# Fitting an antibody to an acyl carrier protein

A lone tyrosine stood on a helix at the edge of the site, the only aromatic residue among acidic loops and small hydrophobic patches. It belonged to the target, an acyl carrier protein from Bacteroidota, and the binder was an antibody Fv. Nothing was measured in a laboratory: all structures and binding effects were a model's predictions.

Target sequence: MKEELLYKIAEILEEDEITIEDELNGFDEWDSLTGLSIIALVDSEYNKTLSNEQIKQFVTVGDLVAFILE

Starting Fv: VH: EVQLVQSGAEVKKPGESLKISCKGSGYNLRVSWVGWVRQMPGEGLEWLGIIDFDYSTAKYSPSFQGQVTISVDKSINTAYLHWSSLKASDTAMYFCARVREIYRRGGSIPTSFEPWGQGTLVTVSS VL: EIQMTQSPSTLSASVGDRVTITCRASQSNSLSLAWYQQKPGKAPKLLIYKASILQSGVPSRFSASGSGTEFTLTISGLQPDDFATYYCQQFEDYLAAFGQGTKVEIK

Co-folded model of the target and the binder:
């Protein structure tokens, strides 16, 4: 569950590996487009609604993952 | 700031049970593994076991299998170390620590313990 | 299972010295090898992870390397704050083991 989600986030961010301590703003690919991709992932595969406002509040990958898996 | 805060020091008698807590603050342990390590007076570090917070699945050192239980309470972001019957030789400092990981194609890889709890001194004497 | 051998067990050194601690691991997996510093009465402090990556906030006089099953921690220009016990640690999957420790004492 957690590992599969992290792998999908890494793919969206075009990263070979990722850690939960990584800051989202530290990724070159972290932008509005990848944010929308994550919103779509969360809606389709985790049955959760994630707004643009919420996604901008997360600091780390771990913050994002913890929210999604609640 | 990410911290692990452990329950306070304990003085016990042989045969008594023990339950030590390790509460995460500034970080949700749900996305991490937590390990337990002990250190007897004047001795080195001994790994006791580790637990995946998400699945609540524990793995134990072969040396301590059957003597200790590791569990979690996700609702309060807390891991526990439980001993059912203490011996005098269990006198030690007990630490919890978060496992850091990298996630890549092929799965997750643990890399280190960070951060560590402050430690819980347990003294077992008659 | 996981066996870790550290050498030396005790090391006497002076401020300014270059010291090297060796750890022999049971398997060749540098991604899961870490080094810790511990002072009496304190929790261990992470120094190095993934065999060679310096943890944030750790002075650059600490460095580490290794290949195969042999790993080293080096302190270049030993400082008073560095007199402590040092441990290597490895994961095999999610099973862990520590070396027995190396105490660095003032000469």
């Amino acid at each position: 569950m957690k590992e599969e989600l992290l792998y999908k986030i890494a793919e969206i961010l075009e990263e070979d590996e990722i850690t939960i301590e990584d800051e989202l703003n530290g990724f070159d690919e972290w932008d509005s487009l990848t944010g929308l991709s994550i919103i779509a992932l969360v809606d389709s595969e985790y049955n959760k609604t994630l707004s643009n406002e919420q996604i901008k509040q997360f600091v780390t990958v771990g913050d994002l993952v913890a929210f999604i898996l609640e | 700031e990410v911290q692990l805060v452990q329950s306070g020091a304990e003085v016990k008698k042989p045969g008594e049970s023990l339950k030590i807590s390790c509460k995460g603050s500034g970080y949700n342990l749900r996305v991490s593994w937590v390990g337990w390590v002990r250190q007897m007076p004047g001795e080195g570090l001994e790994w006791l076991g580790i637990i995946d917070f998400d699945y609540s699945t524990a793995k134990y050192s072969p040396s301590f299998q059957g003597q200790v239980t590791i569990s979690v309470d996700k609702s309060i972001n807390t891991a526990y170390l439980h001993w059912s019957s203490l011996k005098a030789s269990d006198t030690a400092m007990y630490f919890c620590a978060r496992v850091r990981e990298i996630y890549r194609r092929g799965g997750s890889i643990p890399t280190s313990f960070e951060p560590w709890g402050q430690g819980t001194l347990v003294t077992v004497s008659s | 299972e996981i066996q870790m051998t550290q050498s030396p067990s005790t090391l006497s050194a002076s401020v300014g010295d270059r010291v090297t601690i060796t750890c022999r691991a049971s398997q060749s997996n540098s991604l899961s090898l870490a080094w810790y510093q511990q002072k009496p009465g304190k929790a261990p402090k992470l120094l190095i992870y993934k065999a060679s990556i310096l943890q944030s906030g750790v002075p650059s006089r600490f460095s580490a390397s290794g290949s195969g099953t042999e790993f080293t921690l080096t302190i270049s220009g030993l400082q008073p704050d560095d007199f402590a016990t040092y441990y290597c640690q490895q994961f095999e999957d999610y099973l862990a083991a520590f070396g027995q420790g190396t105490k660095v004492e003032i000469k």

Binder residues carry H: for the heavy chain or L: for the light, target residues have no prefix, and numbering runs sequentially along each chain. At the start, CDR-H1 lay against I20, V65 and A66, while CDR-H3 reached from K2 and that tyrosine, Y7, to the loop spanning E17 to E21. A script chose the mutations, applying each set to the best design so far, the parent sequence.

## Mutant 1

H:Y55I with H:R104N left computed binding about level, so the parent sequence stayed. H:Y55, in CDR-H2, had only grazed M1, and isoleucine found no steady partner. Asparagine still rested against E17, suggesting that this contact did not require a positive charge.

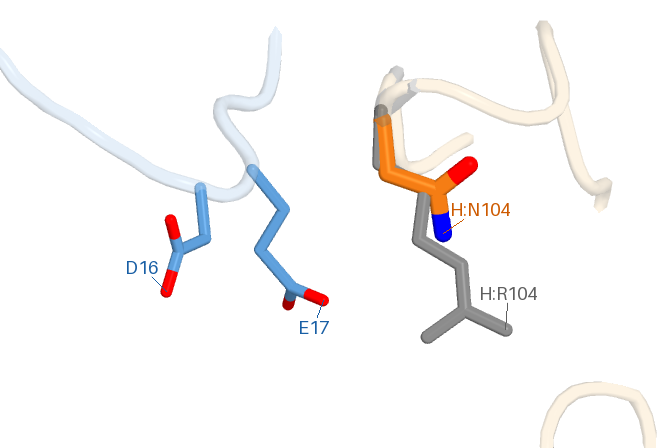
H:R104N near D16 and E17, with the old side chain gray, the new one orange and target residues blue. In every panel, a dashed line is a polar contact in that particular model; the text goes by what most predictions agree on, which may be fewer bonds.

## Mutant 2

With H:D52F and H:Y55S, computed binding again hardly moved, and neither was kept. Phenylalanine leaned on K2, which aspartate had merely brushed, while serine lost touch with M1. Elsewhere H:R30 reached E70, but H:V31 left I20 and H:Y103 left E3, so gains and losses may have cancelled.

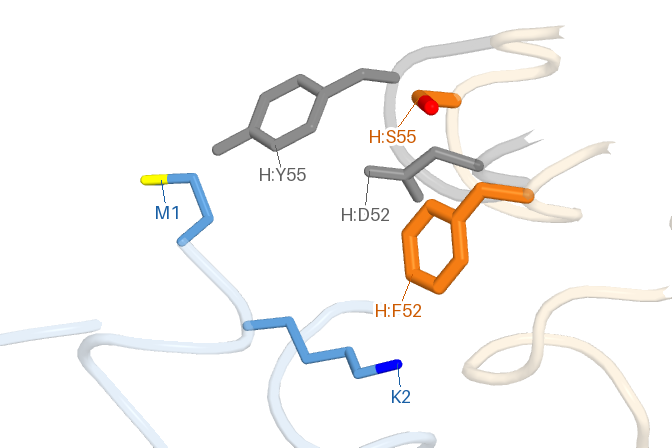
H:D52F and H:Y55S beside M1 and K2.

## Mutant 3

Computed binding went down with H:R105L and H:S108A, and both were dropped. The original CDR-H3 residues had hydrogen-bonded to Y7 and E3, respectively, which leucine and alanine side chains cannot do. The mutant could not be placed reliably, however, so that explanation remained a guess.

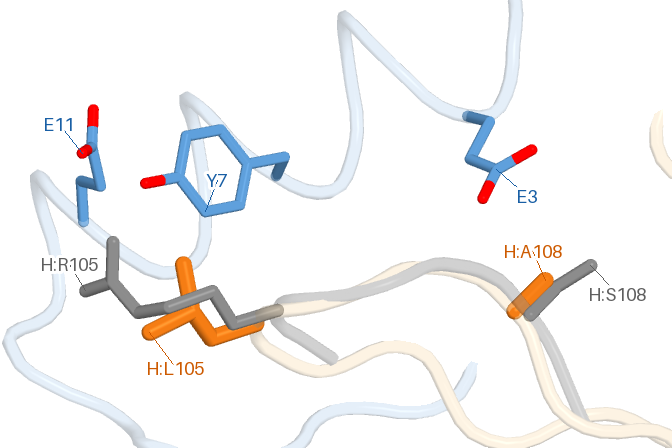
H:R105L and H:S108A with E3, Y7 and E11.

## Mutant 4

H:Y27M, H:N28D, H:R98L and H:R104S together lowered computed binding and were discarded. The old residues had met I20, A66, E21 and E17, respectively. Removing two arginines and adding an aspartate might have suited this acidic surface poorly, but no trustworthy pose emerged to show it.

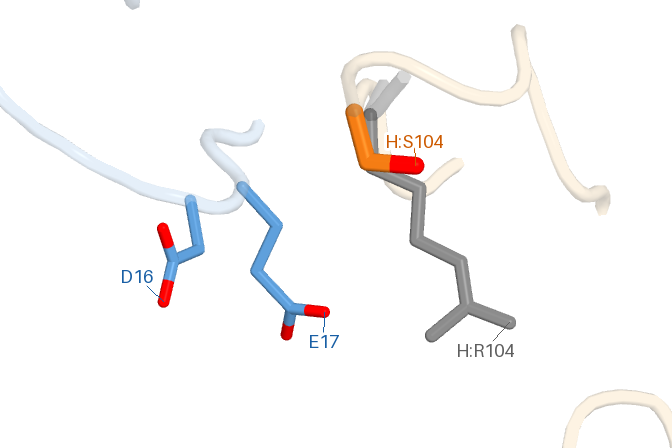
H:R104S near D16 and E17.

## Mutant 5

H:Y27R, H:V31I, H:S108L and L:S32T sent computed binding sharply up, making a new parent sequence. In CDR-H1, arginine traded tyrosine's contact with I20 for A66 and a salt bridge to E70. Isoleucine kept valine's backbone hydrogen bond to K2 and its hold on I20, V65 and A66, and also reached G62.

H:L108 lay against E3 without serine's hydrogen bond, while L:T32 had no steady contact. Fuller hydrophobic packing and a complementary charge plausibly helped, though no single mutation could be credited.

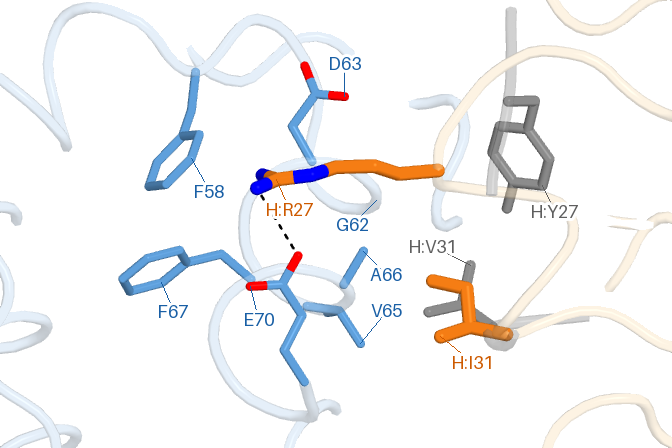
H:V31I and H:Y27R among G62, D63, V65, A66 and E70.

## Mutant 6

Computed binding went up again with H:N28F and H:D54Y, and both were carried forward. Asparagine had touched I20 and G62; phenylalanine spread across those and E21, T60 and D63. Glycine's lack of a side chain probably left room for the ring. In CDR-H2, tyrosine reached L69, where aspartate had had no steady partner.

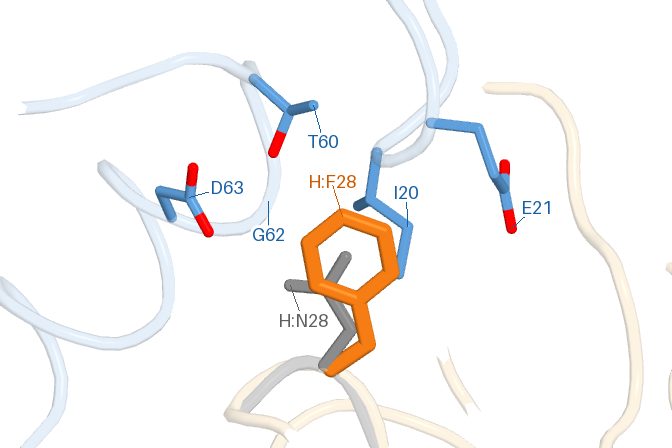
H:N28F with I20, E21, T60, G62 and D63.

## Mutant 7

H:R27Y, H:F28N, H:I31V and H:Y54F drove computed binding far down, and the parent sequence stood. Tyrosine lost arginine's contact with A66, asparagine gave up the ring's whole patch, and valine fell short of G62. Since H:F54 still met L69, the three CDR-H1 reversions seemed the likelier cause.

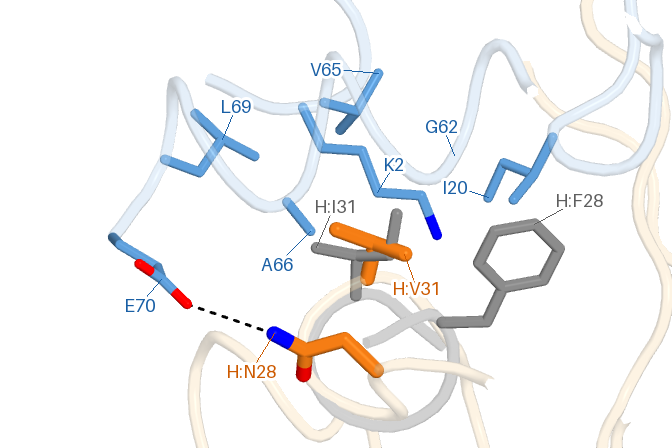
H:I31V and H:F28N near I20, G62, V65 and A66.

## Mutant 8

A narrower change, H:R27F with H:I31V, also took computed binding down and was set aside. Phenylalanine sat against D63 instead of A66, and H:F28 lost D63. Valine, one carbon shorter than isoleucine, missed I20 and G62. Either looser packing or the lost positive charge could have mattered.

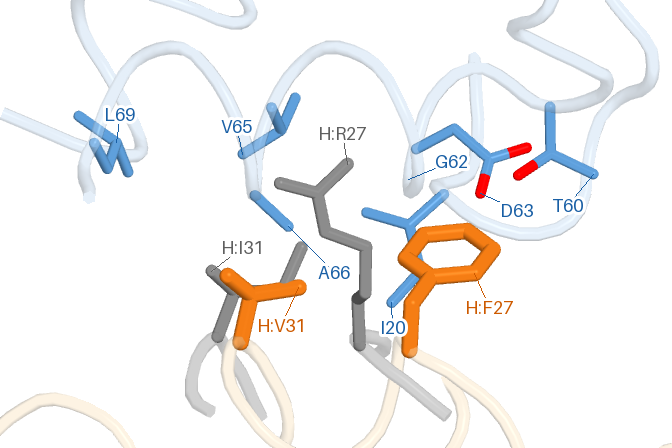
H:I31V and H:R27F near I20, G62, D63, V65 and A66.

## Mutant 9

Under H:F28K, H:Y54I, H:R104H and H:L108Y, computed binding fell steeply, and none survived. Lysine formed a salt bridge with E21 and a hydrogen bond with T60, but abandoned I20 and D63. Isoleucine met K2 instead of L69, and histidine lost arginine's salt bridge to E17. H:Y108 added L6 and hydrogen bonds to the backbone of K2 and E3. The new polar contacts apparently could not repay the losses.

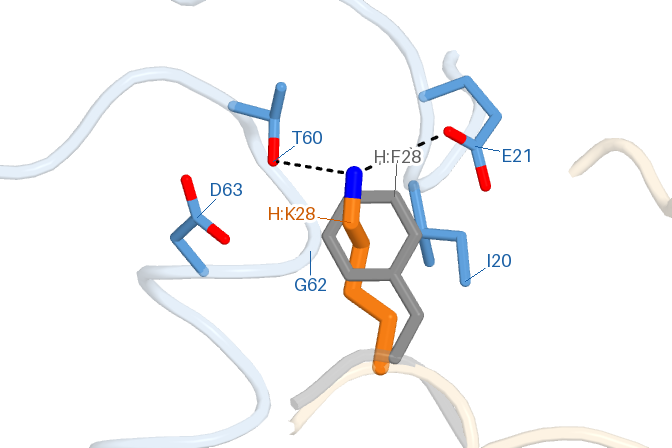
H:F28K with I20, E21, T60, G62 and D63.

## Mutant 10

H:I31Y and H:G106H brought a large drop in computed binding, leaving the parent sequence in place. Tyrosine reached L69 but left I20 and G62, while nearby H:F28 lost E21, T60 and D63. The ring was probably too bulky for isoleucine's niche. Histidine only skimmed E3 and Y7, though replacing a flexible glycine might also have strained CDR-H3.

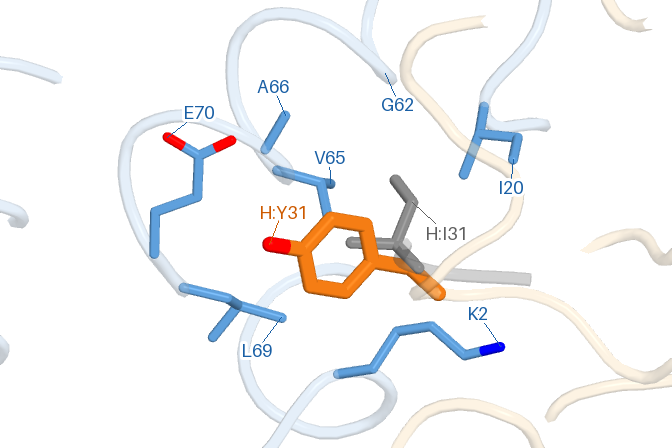
H:I31Y among I20, G62, V65, A66 and L69.

## Mutant 11

Computed binding went down heavily with H:G106L and H:L108Y, so both were rejected. Leucine lost glycine's faint touch on E3. Tyrosine exchanged K2 for L6 and hydrogen-bonded to the backbone of E3. Although H:Y54 and H:Y55 gained contacts, the salt bridge from H:E101 to K2 disappeared, as did the contact of H:I31 with A66. Extra bulk may have shifted the loop.

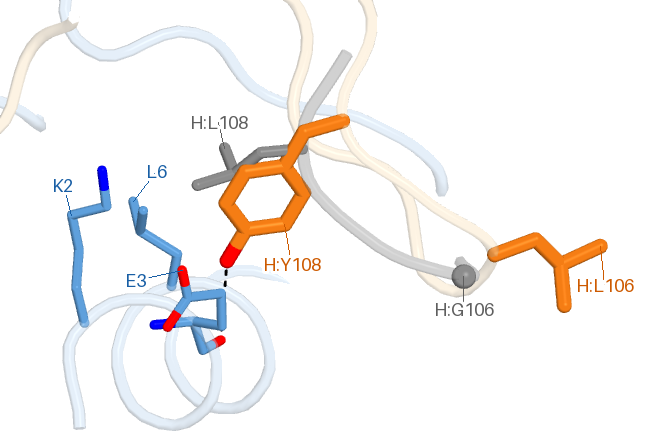
H:L108Y and H:G106L beside K2, E3 and L6.

## Mutant 12

The pair H:R30W and H:Y103R cut computed binding severely and went no further. Tryptophan covered A66, L69 and E70 but sacrificed a salt bridge to E70. H:R103 kept the backbone-to-backbone hydrogen bond with I18 and added one to the backbone of E3, yet lost tyrosine's packing on E3, A10 and I18. A charge perhaps sat badly in this largely hydrophobic pocket.

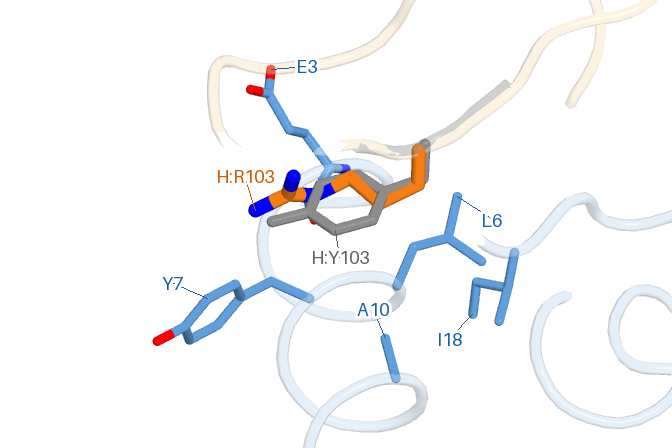
H:Y103R with E3, L6, Y7, A10 and I18.

## Mutant 13

Combining H:R30S, H:Y55F, H:E101H and H:Y103W pushed computed binding far down, and nothing was retained. The mutations removed the charges that had paired with E70 and K2, altered a residue grazing M1, and enlarged the ring beside L6 and Y7. Without a dependable pose, their effects could not be traced.

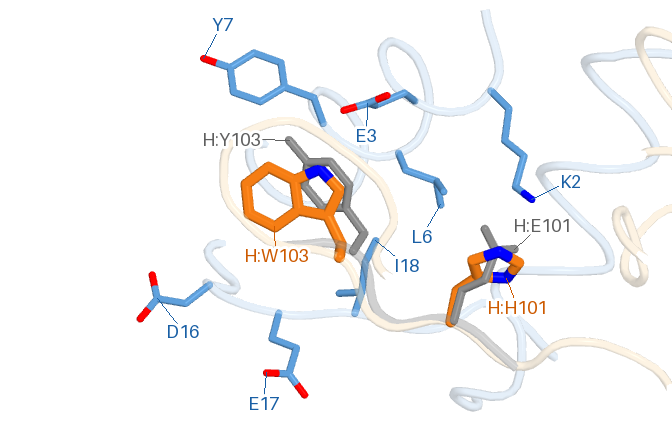
H:Y103W and H:E101H overlaid on the parent's pose, near K2, L6, Y7 and I18.

## Mutant 14

H:R98E, H:Y103L, H:G107R and L:T32S raised computed binding, and this became the parent sequence. Leucine gave up A10 but preserved packing on E3, L6, Y7 and I18 and the backbone bond to I18, so the pocket evidently did not demand a ring.

Glutamate forfeited the salt bridge to E21, H:R107 only brushed E3, and L:S32 remained out of steady contact. New backbone hydrogen bonds, from H:R105 to D16 and H:L108 to E3, hinted at a better-seated loop, though the responsible mutation was unclear.

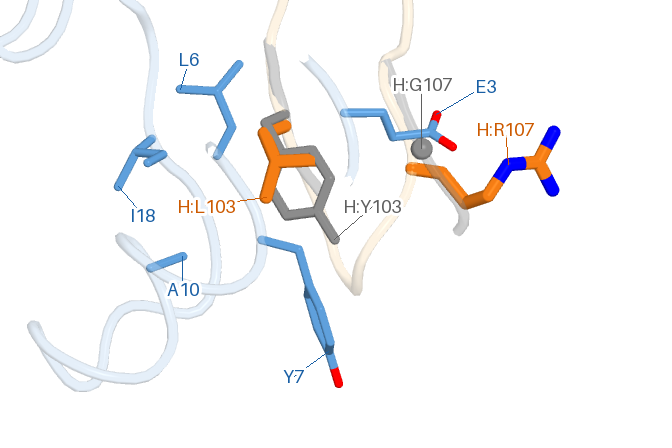
H:Y103L and H:G107R with E3, L6, Y7, A10 and I18.

## Mutant 15

Computed binding plunged with H:I31R and H:Y55W, and both were abandoned. Isoleucine had nestled against I20 and V65, an unpromising place for a long, charged side chain, while tyrosine had only grazed M1 and K2. The mutant's placement was too uncertain to confirm that reading.

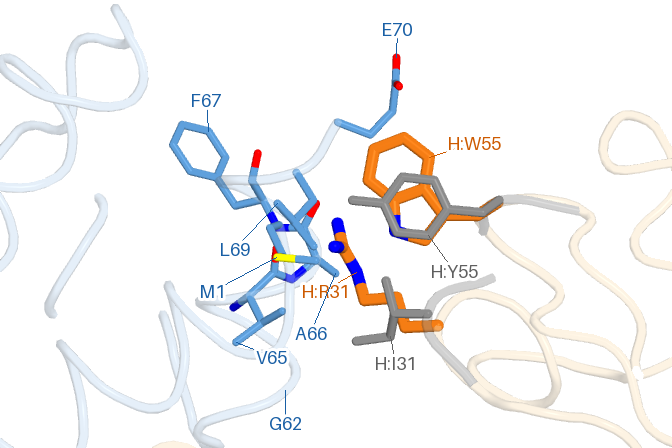
H:I31R and H:Y55W overlaid on the parent's pose, near M1, G62, V65 and A66.

## Mutant 16

H:I31T, H:Y54W, H:E101Q and H:L108I took computed binding a long way down, so the parent sequence held. They put at risk the packing on I20 and V65, tyrosine's hydrogen bond to the L69 backbone, the K2 salt bridge, and leucine's fit against K2 and E3. No credible pose showed which mattered.

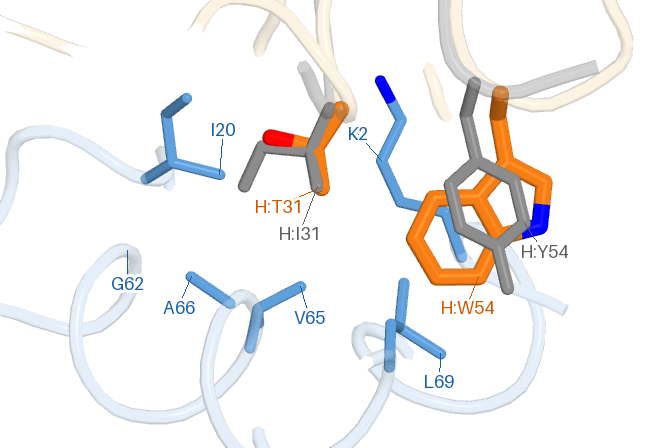
H:I31T and H:Y54W overlaid on the parent's pose, near I20, V65 and L69.

## Mutant 17

With H:F28W, H:I31T, H:Y55F and H:I102M, computed binding fell sharply, and the set was dropped. The ring over G62 grew, the residue against V65 turned polar, and the residues near M1 and T19 changed. The pose was again unresolved, and H:I31T, shared with the previous mutant, was only a suspect.

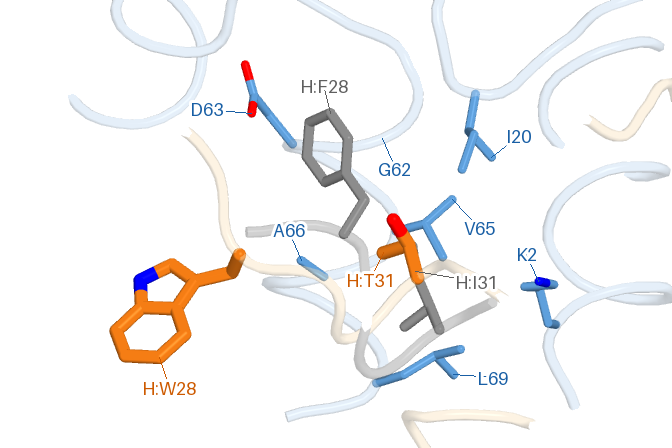
H:I31T and H:F28W near I20, G62, D63 and V65.

## Mutant 18

H:Y55N and H:I102V moved computed binding up, and both were kept. Asparagine let go of tyrosine's marginal contacts with M1 and K2, valine preserved isoleucine's packing on E17 and T19, and H:L108 gained L6. These small shifts did not clearly explain the rise.

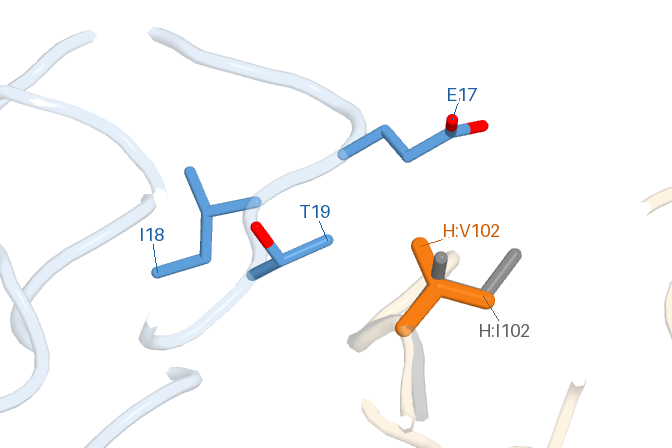
H:I102V beside E17, I18 and T19.

## What the target wanted

Mutant 18 was the best design overall, with a confidently modelled interface and computed binding far above the start.

Final Fv: VH: EVQLVQSGAEVKKPGESLKISCKGSGRFLRISWVGWVRQMPGEGLEWLGIIDFYNSTAKYSPSFQGQVTISVDKSINTAYLHWSSLKASDTAMYFCAEVREVLRRGRLIPTSFEPWGQGTLVTVSS VL: EIQMTQSPSTLSASVGDRVTITCRASQSNSLSLAWYQQKPGKAPKLLIYKASILQSGVPSRFSASGSGTEFTLTISGLQPDDFATYYCQQFEDYLAAFGQGTKVEIK

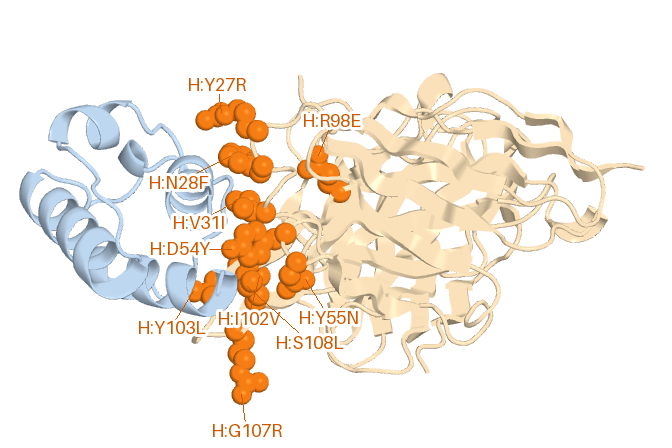
The final complex, with the target pale blue, the binder pale orange and side chains that differ from the start as orange spheres.

The predictions favored hydrophobic side chains of the right size, although every mutation was tried in company. In CDR-H1, that meant H:F28 across I20, T60 and G62, and H:I31 against I20, G62, V65 and A66, its backbone bonded to K2. In CDR-H2, H:Y54 covered L69. In CDR-H3, compact aliphatic residues sufficed: H:V102 on E17 and T19, H:L103 against L6, Y7 and I18 with a backbone bond to I18, and H:L108 along K2, E3 and L6.

Around these, the favored design placed complementary charges: H:R27 with D63, H:R100 with E21, H:R104 and L:K50 with E17, and H:E101 with K2.

The predictions argued against combinations that put charges at H:28, H:31 or H:103, replaced H:I31 with anything else tried, set tyrosine at H:108, or enlarged H:G106. Additional hydrogen bonds or salt bridges did not raise computed binding in the mutants that gave up hydrophobic packing around I20 or I18.